The starting design was a 116-residue nanobody set against a largely helical face of its target, a DUF3791 domain-containing protein from Bacteroidales.

Target sequence: MTQDIQFQIECLATELTEMLMAEYDWDIRHALDELYSSTTFAKLNDPECGLYYQGAVYIFQFLKSEIETGKIA

Starting design: QLQLVESGGGLVQAGGSMRLSCAASGSISGYVMGWHRQAPGKQRELVAAILNDRTYYDDSVKGRFTISRDNTKNTVYLQMNSLKVEDTAVYYCARIAGGSSNYAYWGQGTQVTVSS

Here is the predicted structure of the unmutated complex.
């Protein structure tokens, strides 16, 4: 994982945290717990997946689907 | 690499106050910054966090502790008032930014000891 990709993932993680707080009216702790335990976040960190090349809005659709259905899809 | 250095810990009587500082070697603006604590025999727990103008506090410290940040100094603070013996712990500053290998960047910790 290059330093640029790590920086991008860190920025996306922060954006996704903010989006979870706004979408579900969660506090920082709840949003972080959901994000860091999600399969979406695991895939974001997977260098063979390449999800970190996408924007936060796109990634959030997978995260939202996972939260609401228990499945990424 | 980002370095976080905590200071301001020490010995304080119950009911007293203490202010912890966390100096970062890089920008903290736009990141989740947090204070965690670890008491002997316990797991490290999130005590307070700040993201932009939003704050979070654990129920055990709500109303007594205040997290704040100064982005121009890359510094995060924890003002601790009405301290209790159960607040005794090592306090760690963190920049929470899920990278490939790390939940957060951690400081070395500062000891806070509250005596009766």

All structures and binding changes described here were predicted by computation, and none was observed in an experiment. Residues are numbered sequentially along each chain, not by an antibody scheme.

The binder's CDR2 lay across target residues E18, M21, D27, I28 and R29, and its framework residue L46 also leaned on R29. CDR3 met target E10 through R95, A97 and Y105, and reached target L32, Y36 and N45 through other residues of the loop. Each design below added one mutation to the running best, which at first was the starting design.

## Design 1: Y103->S

Binder Y103, in CDR3, rested against target Y36. Binding-wise, the Y103->S variant was predicted to be improved, and it became the running best. The serine made no lasting contact, and binder G98 lost its backbone hydrogen bond to target Y36. However, binder S100 now lay against target R29 and formed hydrogen bonds, including a backbone one, with target D33. Removing the ring probably let the loop settle into a more favorable position.

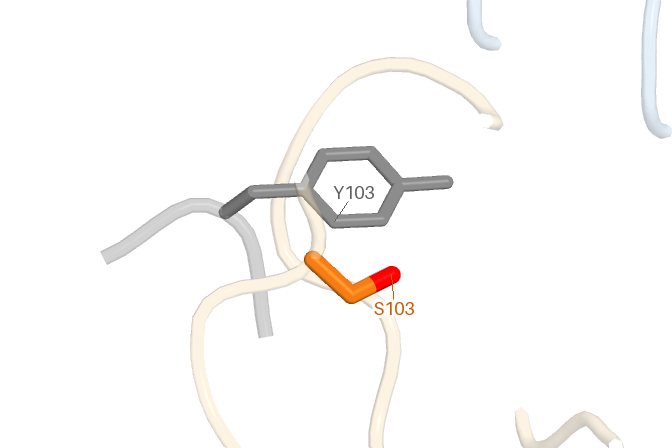
Y103->S with the old binder laid onto the new pose, the old side chain gray and the new one orange; target residues, blue in the close-ups, are here too distant to be drawn. In every panel, a dashed line is a polar contact in that particular model; some don't hold up in repeat predictions, and the text doesn't count them.

## Design 2: G98->S

Binder G98, in CDR3, only grazed target L32 and Y36. The G98->S mutant was expected to bind the target far less avidly than the running best. The serine just brushed Y36, while binder I96 came off target L32 and binder S100 lost its packing with target R29 and its backbone hydrogen bond to target D33. The loop's shape may depend on glycine's small size and backbone freedom.

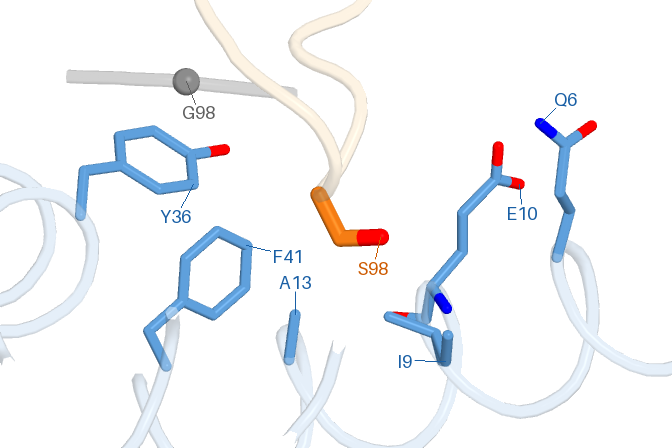
G98->S with the old binder laid onto the new pose, among target residues including E10, Y36 and F41.

## Design 3: Y56->H

Binder Y56, in CDR2, lay over target D27, I28 and R29 and hydrogen-bonded to R29. With Y56->H in place, the binder was predicted to underperform the running best by a wide margin. The complex could not be placed with confidence, so there were no new contacts to interpret. Histidine may simply be too short to replace both the tyrosine ring and its hydroxyl.

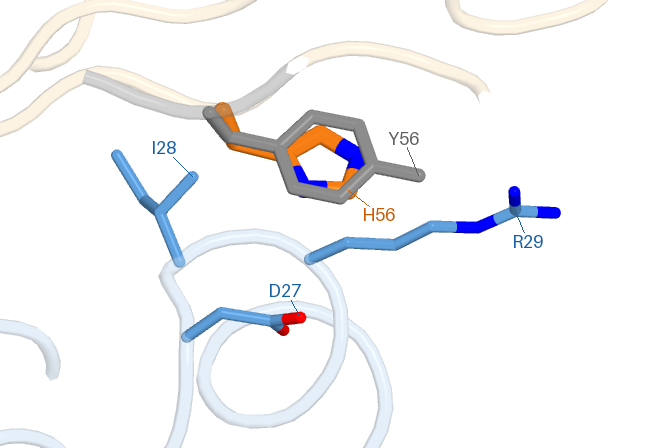
Y56->H with target D27, I28 and R29.

## Design 4: Y31->R

Binder Y31, in CDR1, made only glancing contact with target F7 and E10. Under Y31->R, the modelled interface became neither clearly stronger nor weaker, and the mutation was not kept. The arginine lay against F7 and formed a salt bridge with E10, but binder V32 lost contact with target L32. That loss, or the cost of ordering a flexible charged side chain, may have offset the gains.

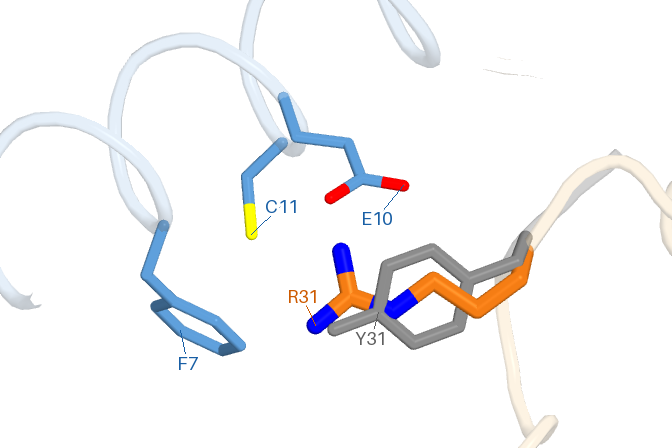
Y31->R with target F7, E10 and C11.

## Design 5: I96->W

Binder I96, in CDR3, made a hydrophobic contact with target L32. Computed binding after I96->W was much worse than that of the running best. The tryptophan reached both L32 and Y36 of the target, and binder Y31 gained a hydrogen bond to target E10. Yet binder A49 left target I28, and binder S100 lost its packing with target R29 and its backbone bond to target D33. The large ring probably made room for itself by displacing more useful contacts.

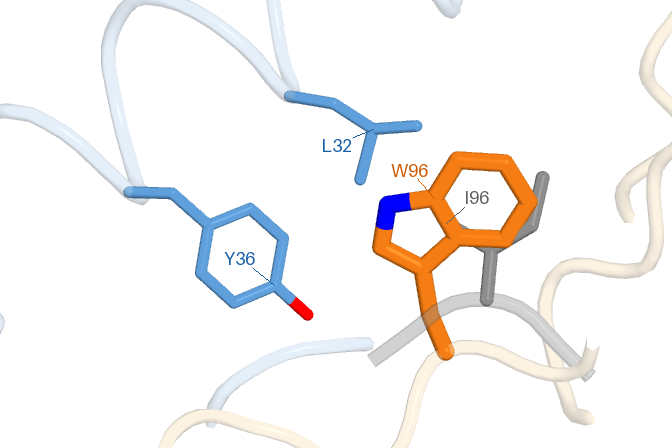
I96->W with target L32 and Y36.

## Design 6: S100->F

Binder S100, in CDR3, sat against target R29 and hydrogen-bonded to it and to target D33, with a backbone bond to D33 as well. Binding-wise, the S100->F variant was predicted to be severely impaired. The phenylalanine found no stable partner on the target. A bulky nonpolar ring cannot replace a hydroxyl's hydrogen bonds and likely suited this charged patch poorly.

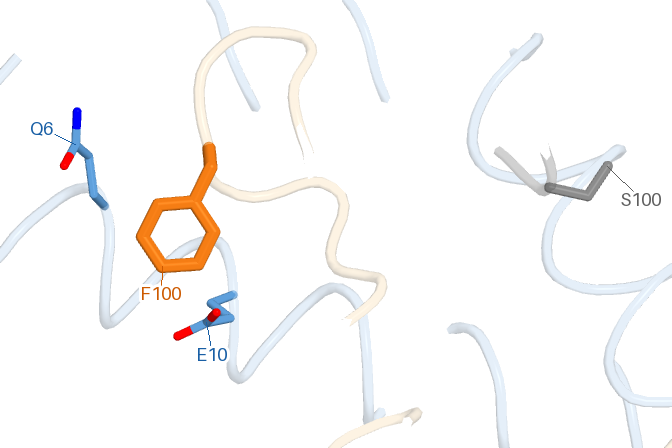
S100->F with the old binder laid onto the new pose, alongside target Q6 and E10.

## Design 7: S100->K

Lysine next replaced the same binder serine, with its hydrogen bonds to target R29 and D33. The S100->K mutant was expected to bind much less avidly than the running best. Although lysine could in principle pair with D33, it held no steady contact with the target. Its length, and its positive charge near R29, may both have counted against it.

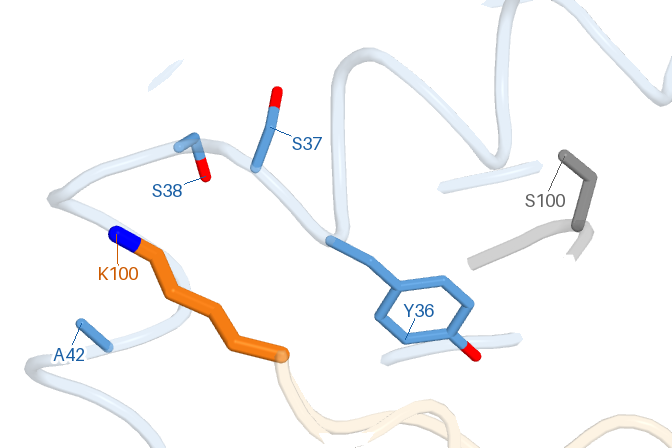
S100->K with the old binder laid onto the new pose, alongside target Y36, S37, S38 and A42.

## Design 8: Y31->K

Binder Y31 of CDR1 still skimmed target F7 and E10. With Y31->K in place, the binder roughly matched the running best in predicted binding, and tyrosine stayed. The lysine only brushed target C11 and formed no salt bridge with E10, while binder V32 lost contact with target L32. Together with the arginine result, this suggested that positive charge alone offered little here.

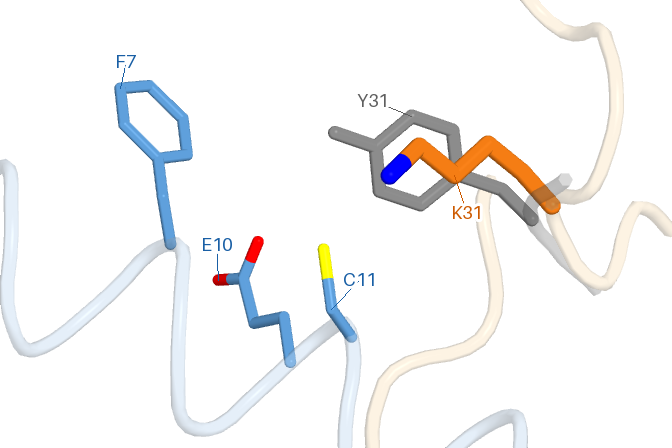
Y31->K with target F7, E10 and C11.

## Design 9: V32->L

Binder V32, in CDR1, nestled against target L32. Under V32->L, the modelled interface became much weaker. The new leucine touched both I28 and L32 of the target, and binder Y31 settled onto target F7, but binder Y56 lost its hydrogen bond to target R29. The longer side chain may have crowded a space that was already filled and disturbed the CDR2 contacts.

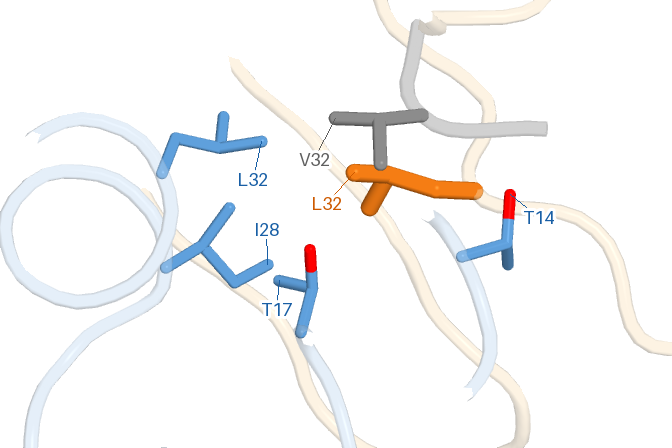
Binder V32->L with target T14, T17, I28 and L32.

## Design 10: N52->W

Binder N52, in CDR2, hydrogen-bonded to target E18. Predicted binding after N52->W was worse than that of the running best. The tryptophan kept a hydrogen bond to E18 and also lay against it, so the contacts did not explain the decline. A large aromatic group may be a poor fit for this polar spot.

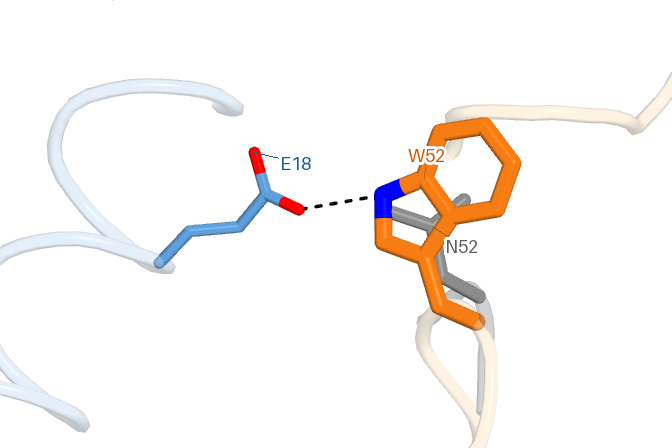
N52->W with target E18.

## Design 11: A49->V

Binder A49, in CDR2, placed its methyl group against target I28. Binding-wise, the A49->V variant was computed to be strongly impaired. Valine kept the I28 contact and binder Y31 gained one with target F7, but binder I96 came away from target L32. A branched side chain probably needed more room than this close approach allowed.

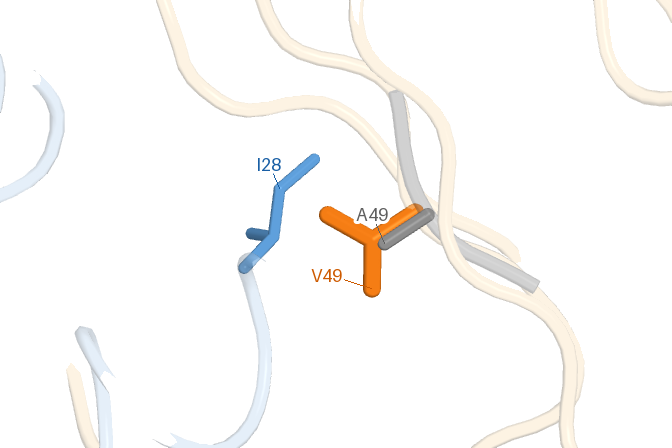
A49->V with target I28.

## Design 12: G98->V

Binder G98 of CDR3 lay just within reach of target L32 and Y36. The G98->V mutant was expected to bind far less avidly than the running best. Valine pressed against Y36, but binder S100 lost its packing with target R29 and its hydrogen bonds to target D33. Both replacements of G98 thus disturbed S100, suggesting that glycine allowed the loop shape that positioned it.

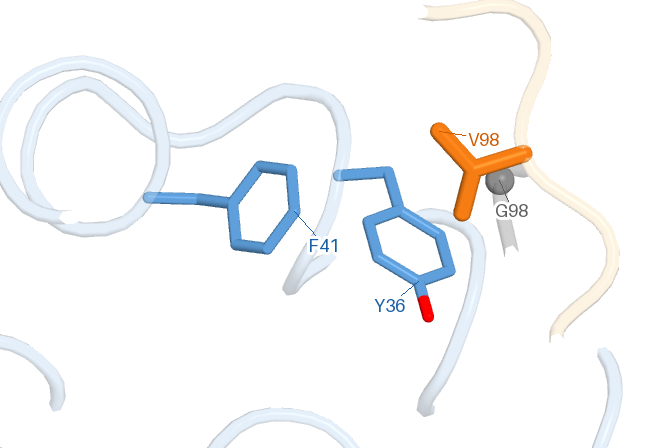
G98->V with target Y36 and F41.

## Design 13: S100->N

Binder S100, hydrogen-bonded to target R29 and D33, was exchanged for another neutral polar residue. With S100->N in place, the binder was predicted to underperform the running best. Asparagine retained only the backbone hydrogen bond to D33. That may explain why it fared less badly than phenylalanine or lysine had, though polarity alone seemed insufficient without serine's compact shape.

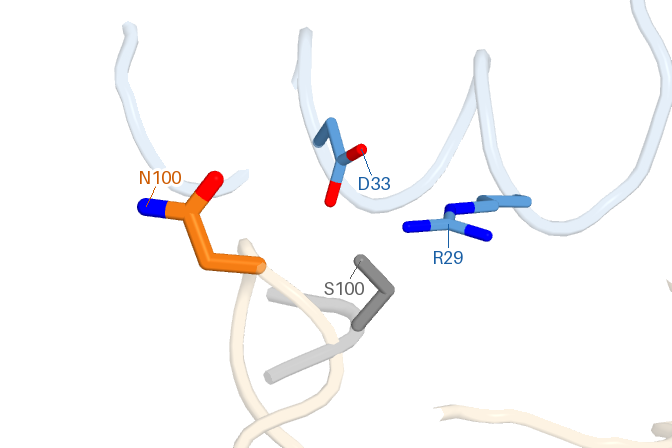
S100->N with target R29 and D33.

## Design 14: Y31->G

This mutation removed the side chain of binder Y31, which lightly touched target F7 and E10. Under Y31->G, the computed interface became neither appreciably stronger nor weaker, so the running best stood. Glycine made only a faint contact with target T14. The tyrosine had apparently been contributing little.

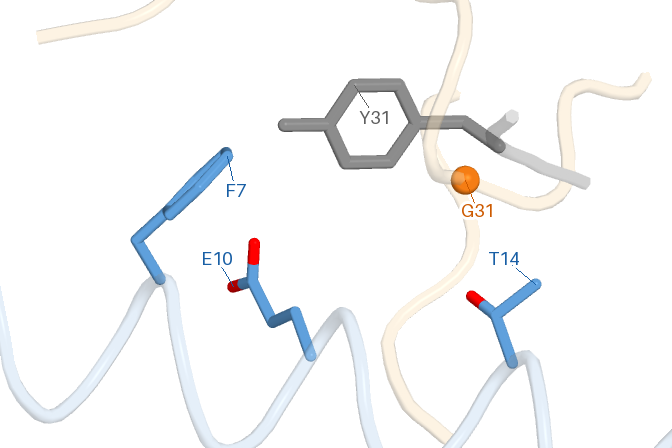
Y31->G with target F7, E10 and T14.

## Design 15: Y31->W

Binder Y31, with its marginal contacts to target F7 and E10, was next changed to tryptophan. Predicted binding after Y31->W was better than that of the running best, and the mutation was carried forward alongside Y103->S. The tryptophan lay against target F7, E10 and C11, and binder Y105 regained close contact with E10. The broad, rigid indole probably covered this patch more fully than the other side chains tried there.

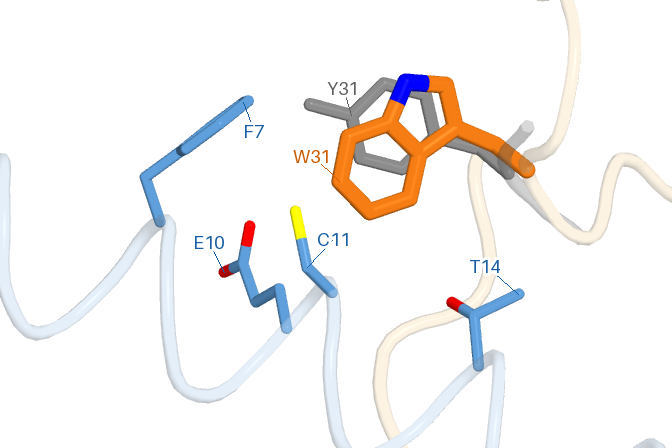
Y31->W with target F7, E10, C11 and T14.

## Design 16: A49->I

In the new running best, binder A49 of CDR2 still abutted target I28. Binding-wise, the A49->I variant was predicted to be impaired. Isoleucine reached target I28, R29 and L32, but binder L51 and Y56 both lost I28, and binder R54 shifted from target M21 to I28. As with valine, added bulk seemed to come at the expense of other residues' contacts.

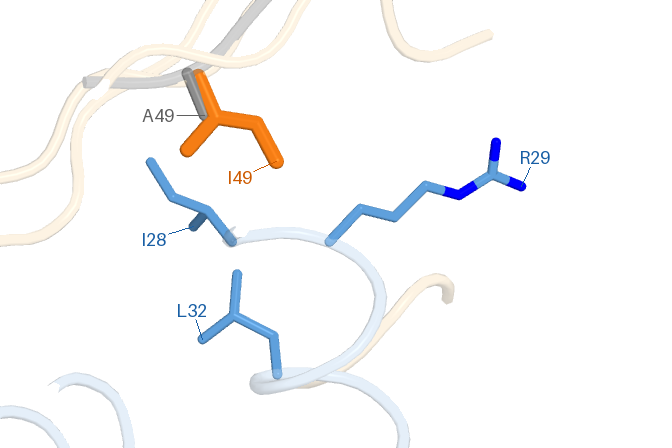
A49->I with target I28, R29 and L32.

## Design 17: S100->K

This mutation recurred, now in the binder carrying W31, where S100 lay against target R29 and hydrogen-bonded to target D33. The S100->K mutant was expected to bind less avidly than the running best. Lysine again found no lasting partner. Binder R54 and A97 picked up target I28 and E10 respectively, while binder V32 lost target L32. Those gains apparently could not replace the serine's bonds.

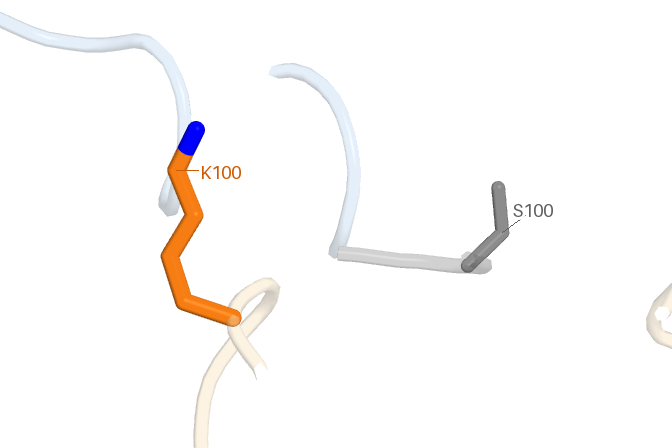
S100->K with the old binder laid onto the new pose and no target residue near enough to be drawn.

## Design 18: N52->E

Binder N52 of CDR2 still held its hydrogen bond to target E18. With N52->E in place, the binder about matched the running best in predicted binding, and the mutation was not adopted. The hydrogen bond gave way to two negative charges close together, so the contacts did not explain the tolerance. Perhaps water screened the charges and the original bond was worth little.

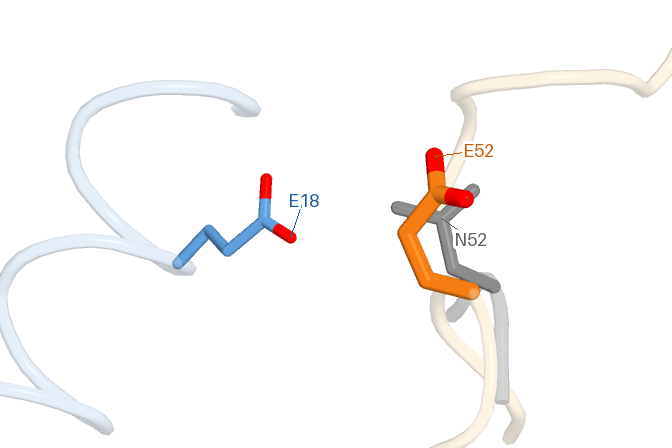
N52->E with target E18.

## Design 19: Y105->F

Binder Y105, in CDR3, rested on target E10 and hydrogen-bonded to it. Under Y105->F, the modelled interface became weaker. Phenylalanine lacked the hydrogen bond and scarcely reached E10. Since the two residues differ only by a hydroxyl, that group likely both bound the carboxylate and held the ring in place.

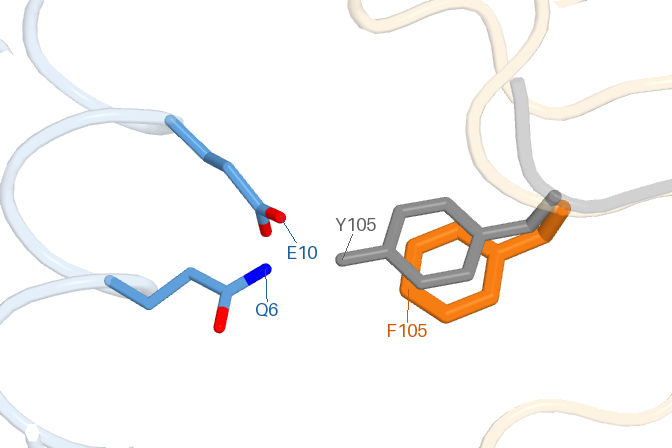
Y105->F with target Q6 and E10.

## The overall best design

The best design combined Y103->S and Y31->W. It was predicted to bind far better than the starting design, and its interface was modelled with confidence.

Final sequence: QLQLVESGGGLVQAGGSMRLSCAASGSISGWVMGWHRQAPGKQRELVAAILNDRTYYDDSVKGRFTISRDNTKNTVYLQMNSLKVEDTAVYYCARIAGGSSNSAYWGQGTQVTVSS

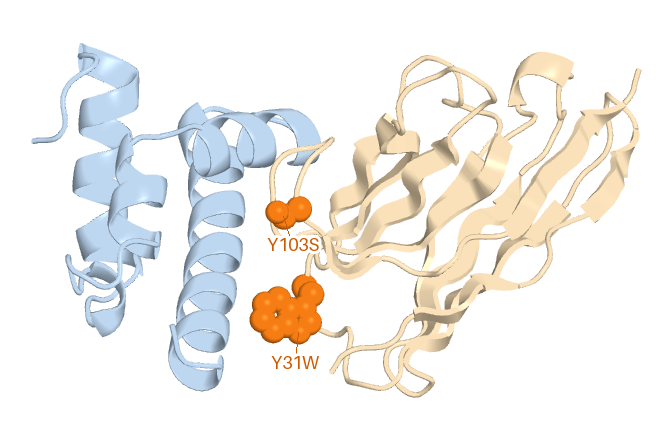
The whole final complex, with the target pale blue, the binder pale orange and the side chains from Y31->W and Y103->S as orange spheres.

## What this target wants from a binder

The predictions favored a close fit around target I28 and L32, supplied by binder V32, A49, L51 and I96, with a tyrosine at binder position 56 spanning target D27 to R29. Binder L46 and a salt bridge from binder D58 also engaged target R29, though neither was mutated. At the target's F7, E10 and C11 patch, the predictions favored tryptophan at binder position 31 and the hydroxyl-bearing Y105, alongside the salt bridge from binder R95 to E10.

In CDR3, they favored small residues: glycine at 98 and serine at 103, which appeared to let S100 reach target R29 and D33. Binder position 52 tolerated asparagine or glutamate. The changes to avoid, by these predictions, were added bulk at binder positions 32, 49, 96, 98 and 100, tryptophan at 52, histidine at 56 and phenylalanine at 105. Several larger side chains touched more of the target yet fared worse, so a new contact had to be weighed against those it displaced.